Scientist: How does a helix satisfy a site where aromatic side chains, exposed backbone and arginines all lie close together? That is the problem posed by our target, an Activator of Hsp90 ATPase homologue 1/2-like C-terminal domain-containing protein from Actinomycetes.

The target sequence is: MGSTELIVEPGRQDVVVVHDFDAPAEVAFRAYTDPALMPRWKGSERFAVAVDEHDLRVGGRWRLVMTRGDGTEYAMHGVFHEVSAPHRLVSTYEFEAGGPGALQLVVETFEPTPTGCRLTSVSLFASVEDRDRWVPSGGLESGTRASMEALDRVLAS

The starting minibinder, 72 residues long, is: SEEDERERSRLLAIALFNAQNASVGLDAAGGEEAERLRRVARRQMDDIVRQLEERGLYDAAEEVREMFADLP

In silico complex, binder last:
């Protein structure tokens, strides 16, 4: 059982997620980066998630495909730039049809806490304008929290 | 035009991104929080639809409406 905070401050080009896991960093990191688990916590009834690529090493590619009920597919992908298990992950993220301004640099850290560990995920867009196009006011909080809670349930099972 | 096609693709991608996030949130939410999420999602949809229609991209605007239609 953890808590999740989403921070989207006006005038900045980042999105910050802070989530407290009740698991140690080694366990949380392993679950967070396990492609077999991703469909369980990243998807929904309306959007099924499949992992196409997940080469968890420096220079490795990752790719997720999401499919709607009507068969429409969309995908995002990136490259891992730093993999320092269990504490740090740096990667790129871009929505494949998103064009200029869709690219994000994602820096994620897992730091020990007295009851488990804390994930801090910082997603950086190239500009404030780019961030504001993709992240509408009030738009991401509930989905982000729900995804983190789903991951907590995967960890508890 | 090429610019219109690029913007079509970008707006559909943004719509999918936001609809997927809303869908995940609504799976977990109830009561007043779910109503708030529906209002946010409708605003997101309306804004993207408006941008597409301003460019004459009516088929894409309908696709966006369909993406959000599964959100009650």
């Amino acid at each position: 059982m953890g808590s999740t905070e989403l921070i989207v401050e006006p005038g900045r080009q980042d999105v910050v997620v802070v989530h407290d896991f009740d698991a140690p960093a080694e366990v949380a990191f392993r679950a967070y980066t396990d492609p077999a688990l991703m469909p369980r916590w990243k998807g929904s009834e309306r959007f099924a998630v499949a992992v196409d690529e997940h080469d968890l090493r420096v220079g490795g590619r990752w790719r997720l495909v999401m499919t709607r009920g009507d068969g429409t597919e969309y995908a995002m992908h990136g490259v891992f730039h730093e993999v320092s298990a269990p504490h740090r992950l740096v990667s790129t993220y871009e929505f494949e049809a998103g064009g200029p301004g869709a690219l994000q640099l994602v820096v994620e850290t897992f730091e020990p806490t007295p009851t488990g560990c804390r994930l801090t995920s910082v997603s950086l867009f190239a500009s404030v304008e780019d961030r504001d196009r993709w992240v509408p006011s009030g738009g991401l909080e509930s989905g982000t929290r729900a995804s983190m809670e789903a991951l907590d349930r995967v960890l508890a099972s | 035009s090429e610019e219109d096609e690029r913007e079509r693709s970008r707006l559909l991608a943004i719509a999918l991104f936001n609809a997927q996030n809303a869908s995940v949130g609504l799976d977990a939410a109830g009561g007043e929080e779910a109503e708030r999420l529906r209002r946010v999602a409708r605003r997101q949809m309306d804004d993207i639809v408006r941008q597409l229609e301003e460019r004459g991209l009516y088929d894409a605007a309908e696709e966006v409406r369909e993406m959000f239609a599964d959100l009650p």

Colleague: Everything we say about binding, structures and outcomes alike, is computed rather than measured. The binder has three helices, and the first supplies most of the starting interface. Each step mutates the running best, initially the starting design, and is judged against it.

Scientist: Would I14M make the binder better?

Colleague: Probably not; predicted binding looks worse. I14, on helix 1, rests against the target's W134. Methionine keeps that contact and also reaches target R133, so lost contacts don't explain the result. Perhaps the stiffer, branched isoleucine suits the tryptophan better. We keep I14.

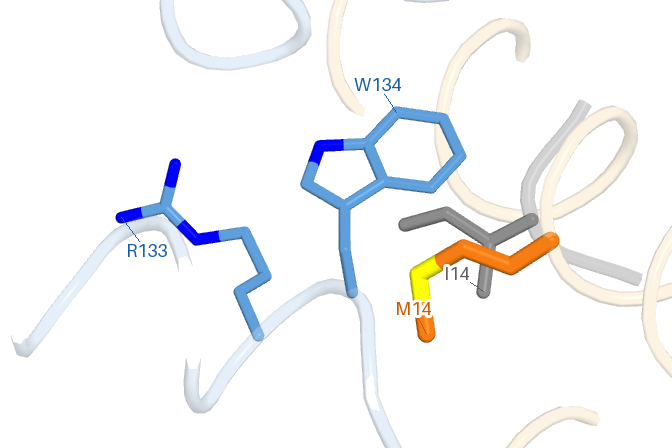
I14M beside target R133 and W134, with the old side chain gray, the new one orange and target residues blue. Dashes in these pictures mark polar contacts in a single prediction; the text counts only contacts that most of the models share.

Scientist: Does E66R leave binding intact?

Colleague: Yes, it is predicted to be essentially untouched. This helix 3 position only grazes target R68 with either charge, which may be why the reversal matters so little. Binder A13 gains contact with target W134, but the running best stays.

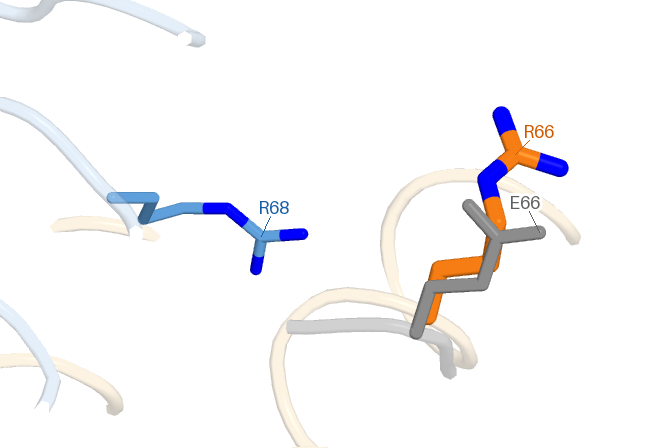
E66R beside target R68.

Scientist: Is the variant with E7M and Q20A predicted to bind more strongly?

Colleague: No, it appears to bind more weakly, and in a different pose. On helix 1, M7 gives up the salt bridge to target R133. Q20 hydrogen-bonds to the target's K42 backbone and lies against F47, M66 and Y74, whereas A20 meets target L124 instead. Either loss could unseat the helix, and neither mutation is kept.

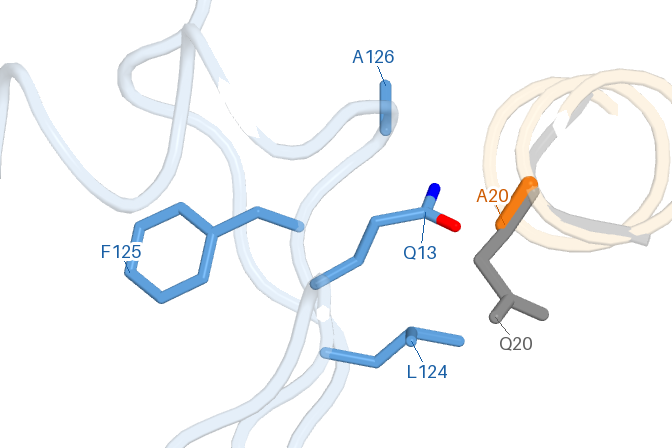
Q20A with target Q13, L124, F125 and A126, the old binder laid onto the new pose.

Scientist: Can I order N18D with N21L without worrying about losing binding?

Colleague: No, binding is expected to drop. On helix 1, N18 leans on target P136, while D18 merely brushes S137. L21 still touches target G143 but loses the asparagine's hydrogen bond to that backbone and its contact with L140. Binder F17 also leaves target W134. Exposed backbone plausibly needs a polar partner, though this step cannot separate the two mutations. Both are dropped.

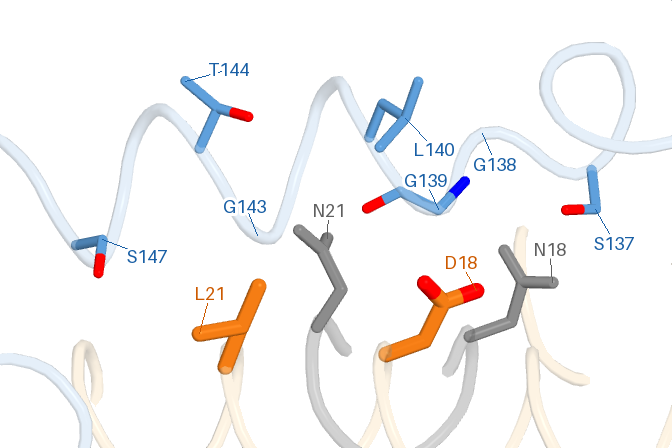
N21L and N18D near target S137, L140, G143 and T144.

Scientist: Is binding lower or higher after S9H, Q20E, V24A and V40T?

Colleague: Neither; the prediction is essentially the same. On helix 1, H9 settles against target A97 and G98. E20 keeps target F47 and M66 but loses Y74 and the K42 hydrogen bond, and the smaller A24 retreats from target S44, G143 and A146. Position 40, on helix 2, stays peripheral. Gains and losses may cancel, and nothing carries forward.

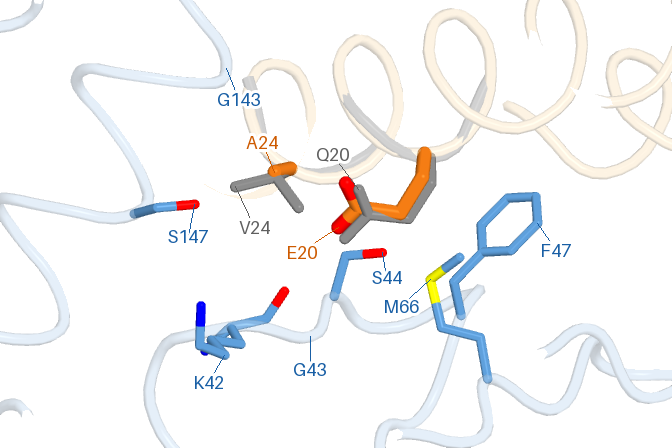
Q20E and V24A among target K42, S44, F47, M66 and G143.

Scientist: Would I14E with E66M make the binder better?

Colleague: Probably not; predicted binding looks far worse. No reliable pose emerges, so there are no new contacts to read. Since binder position 66 tolerates arginine, I suspect I14E, which puts a charge where a hydrophobic side chain covers target W134. That remains an inference, and we keep neither.

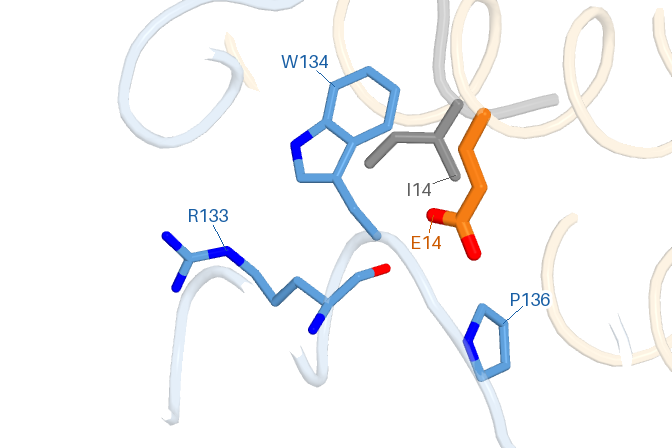
I14E with target R133, W134 and P136.

Scientist: Does A13G leave binding intact?

Colleague: Yes, and it is predicted to improve it. A13, on helix 1, presses against target F95 and A97, while glycine only skims them. Meanwhile binder L16 gains target F47 and M66, and binder R6 reaches target P100. Glycine usually costs helix stability, but removing the methyl group may let this helix seat more snugly. This becomes the running best.

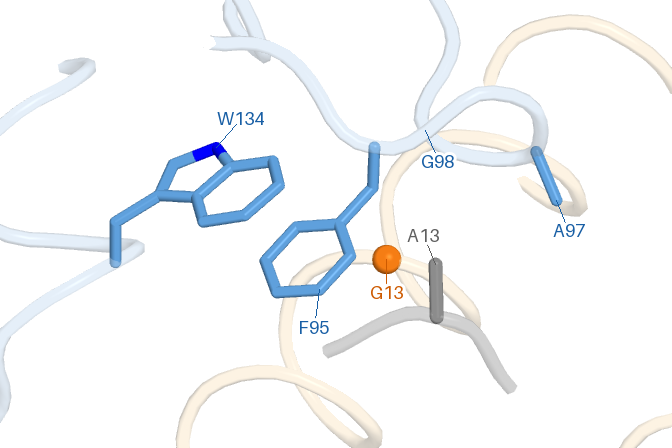
A13G facing target F95, A97, G98 and W134.

Scientist: Is the variant with R6Y and P72I predicted to bind more strongly?

Colleague: No, it appears comparable. Tyrosine on helix 1 lies against target P100 as arginine does, and the binder's last residue finds no lasting partner either way. With similar contacts and no gain, the running best stands.

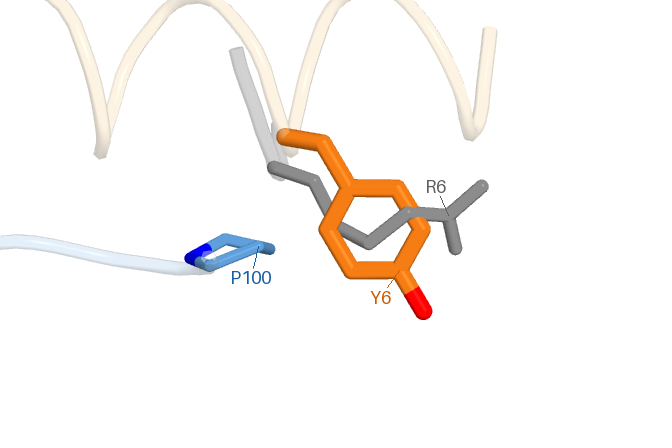
R6Y beside target P100.

Scientist: Can I order L11W without risking binding?

Colleague: No, modelled binding drops. L11, on helix 1, just grazes target R133, and tryptophan makes no stable contact at all. Farther along, binder D27 loses its packing against target E45. The bulky ring might shift the helix, but the contacts give no clear cause. L11 stays.

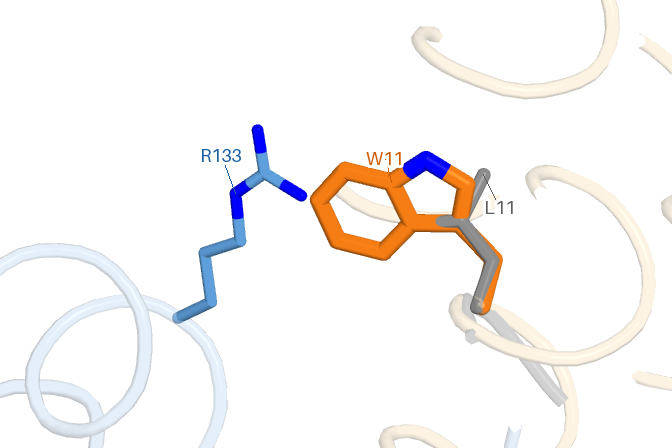
L11W near target R133.

Scientist: Is binding lower or higher after E66L?

Colleague: Neither; it is computed to be about the same. Leucine, like glutamate, hardly reaches target R68, again suggesting an undemanding position. A hydrogen bond appears between binder E33 and target S142 without evident benefit, so the mutation is left behind.

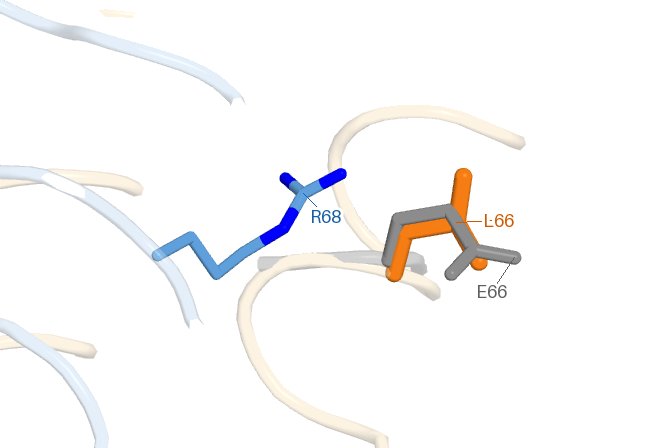
E66L beside target R68.

Scientist: Would L26I, M67R, D70E and L71N together make the binder better?

Colleague: Probably not; the prediction is far worse. Position 26, on helix 1, stays out of contact. On helix 3, R67 trades packing against target Y74 for a salt bridge to the target's D70 and hydrogen bonds to its R68 and T72. Binder E70 loses a backbone hydrogen bond to target R46, while N71 bonds to R46 and R68. Binder L16 also loses target M66 and F95. The new polar links may not repay the lost hydrophobic packing. All four are discarded.

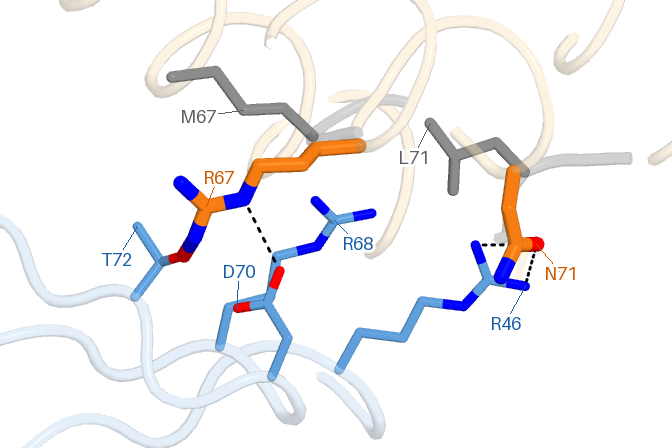
M67R and L71N with target R46, R68, D70 and T72, the old binder laid onto the new pose.

Scientist: Does S23Q with E66Y leave binding intact?

Colleague: No, it greatly impairs predicted binding. S23, on helix 1, hydrogen-bonds to target S44 beside F47. The longer glutamine lies against target R46 and F47 without that bond, and binder L16 loses target F47 and M66. Y66 gains a hydrogen bond to the target's D70. Given the tolerance at binder position 66, crowding at 23 seems the likelier cause. Neither is kept.

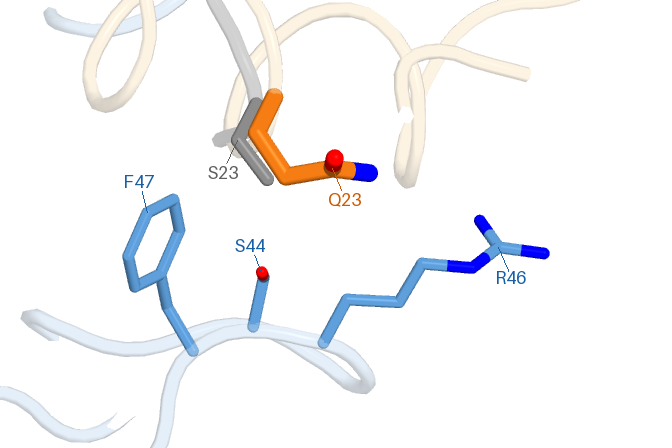
S23Q among target S44, R46 and F47.

Scientist: Is the variant with L16Q, Q20M, N21D and L26M predicted to bind more strongly?

Colleague: No, it appears to bind far more weakly. All four lie on helix 1. Q16 loses target F47 and M66, although M20 spreads across both and their hydrophobic neighbours. D21 loses the hydrogen bond to target L140's backbone, keeps that to G143 and adds one to S142. M26 stays unengaged. Burying a polar group at 16 or a charge at 21 could be costly, and binder N18 and S23 lose hydrogen bonds too. The running best holds.

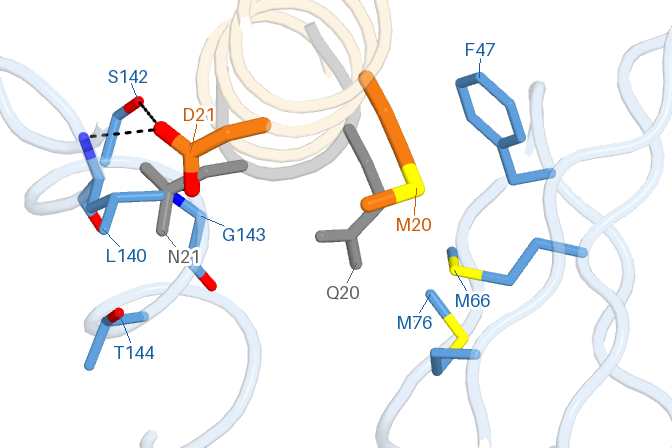
N21D and Q20M with target F47, M66, M76, L140, S142 and G143.

Scientist: Can I order R10Y with V24L without worrying about losing binding?

Colleague: Yes, binding is expected to improve. On helix 1, R10 hydrogen-bonds to target P100's backbone but sits near the like charge of R133. Y10 gives up that bond, lies against target R133 and W134, and hydrogen-bonds to D130 and W134. L24 keeps target G143 and exchanges A146 and S147 for S44. Less repulsion and added aromatic packing are plausible reasons, though neither mutation is isolated. Both join the running best.

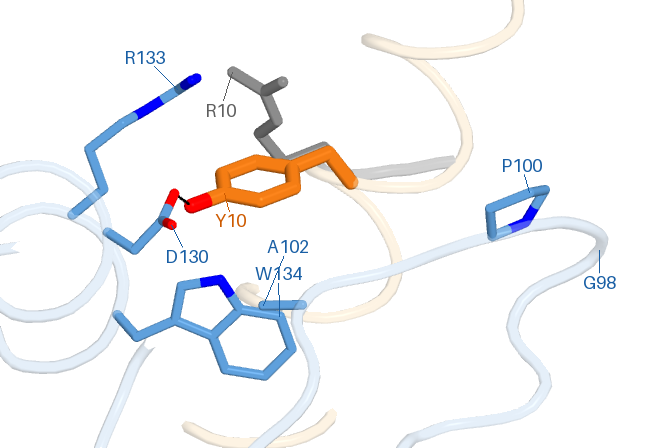
R10Y among target P100, D130, R133 and W134.

Scientist: Is binding lower or higher after N18Q, E66G, M67I and P72V?

Colleague: Higher, by prediction. Q18 preserves the hydrogen bond to target W134's backbone and the contact with P136. I67 still rests on target Y74, G66 gives up a salt bridge that E66 now makes with target R68, and V72 stays free. Elsewhere, binder N21 gains a hydrogen bond to target T144, while binder S9 and L71 meet target G98 and R46, respectively. Reseating may help, as may removing a negative charge near the target's D70, but no single mutation earns the credit. All four carry forward.

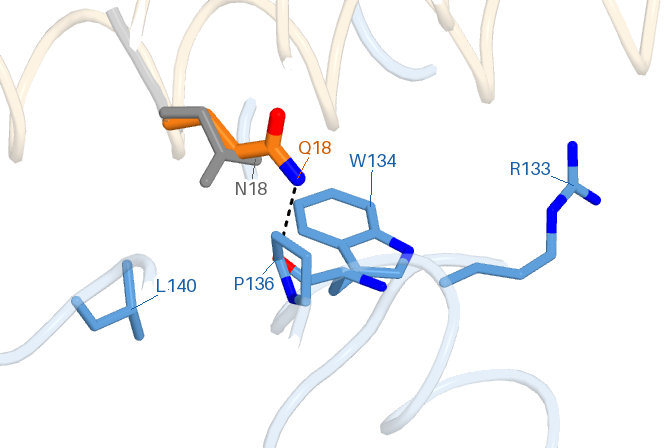
N18Q beside target R133, W134, P136 and L140.

Scientist: Would S9Q make the binder better?

Colleague: Probably not; predicted binding looks unchanged. Serine on helix 1 touches target G98, and glutamine extends to G99 as well. Such a shallow contact with a glycine-rich stretch probably buries little. S9 stays.

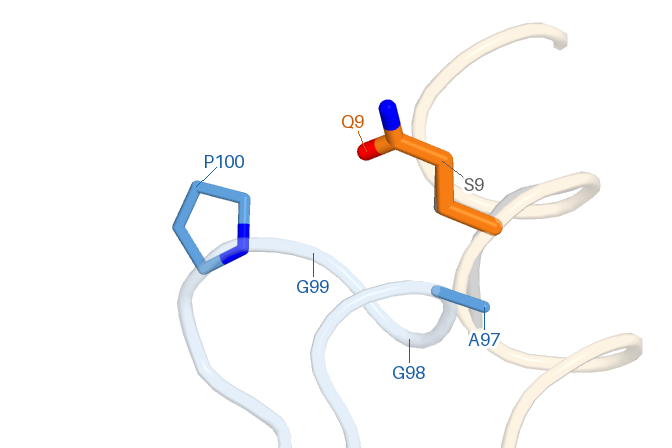
S9Q along target A97, G98, G99 and P100.

Scientist: Does Q18I with G25N leave binding intact?

Colleague: No, it impairs modelled binding. Isoleucine keeps target P136, but its side chain cannot hydrogen-bond to the W134 backbone. N25, also on helix 1, gains a bond to target E141's backbone, yet binder F17 loses its packing against target L140, and N21 its hydrogen bond there. Either the missing amide at 18 or the added bulk at 25 could be responsible. Neither is kept.

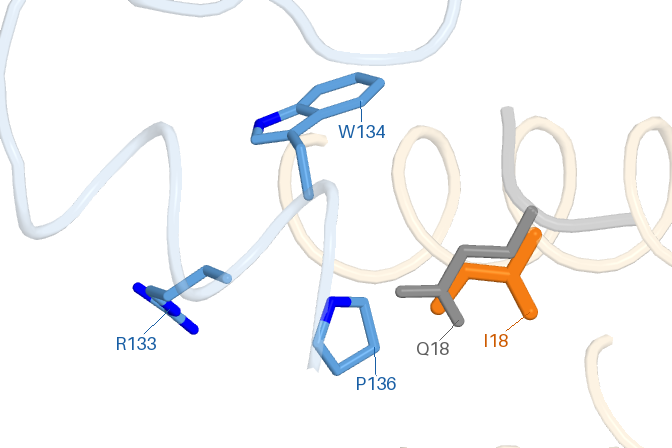
Q18I beside target R133, W134 and P136.

Scientist: Which design comes out best overall?

Colleague: The one carrying R10Y, A13G, N18Q, V24L, E66G, M67I and P72V. It is predicted to bind far better than the start, with a confidently modelled interface.

Its sequence is: SEEDERERSYLLGIALFQAQNASLGLDAAGGEEAERLRRVARRQMDDIVRQLEERGLYDAAEEVRGIFADLV

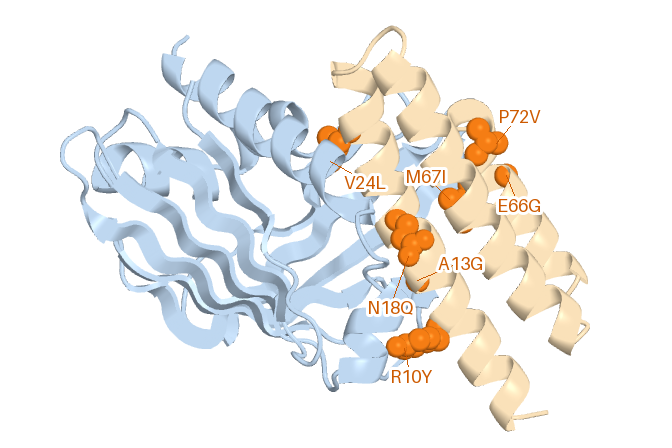
The whole final complex, with the target pale blue, the binder pale orange and side chains that differ from the start as orange spheres.

Scientist: So what does this target want from a binder?

Colleague: The predictions favor an interface carried by helix 1, with hydrophobic side chains against the target's aromatics: I14 on W134, F17 among F95, W134 and L140, and L16 against M66, Y74 and F95. They favor glycine over alanine at binder position 13 and, as a pair, tyrosine at 10 and leucine at 24.

Around that core they favor polar groups of suitable reach: amides at binder positions 18 and 21 for exposed target backbone, a small hydroxyl at 23 for target S44, and E7 opposite target R133. On helix 3, a hydrophobic residue at 67 keeps contact with target Y74. Many of these preferences are inferred from combined mutations. Binder positions 6, 9, 66 and 72 look permissive.

The predictions argue against methionine at 14 and tryptophan at 11. Less certainly, they also disfavor a charge at 14, a polar residue at 16, alanine at 20, extra bulk at 23 or 25, giving up the amides at 18 and 21, and trading hydrophobic packing for polar contacts at the rim.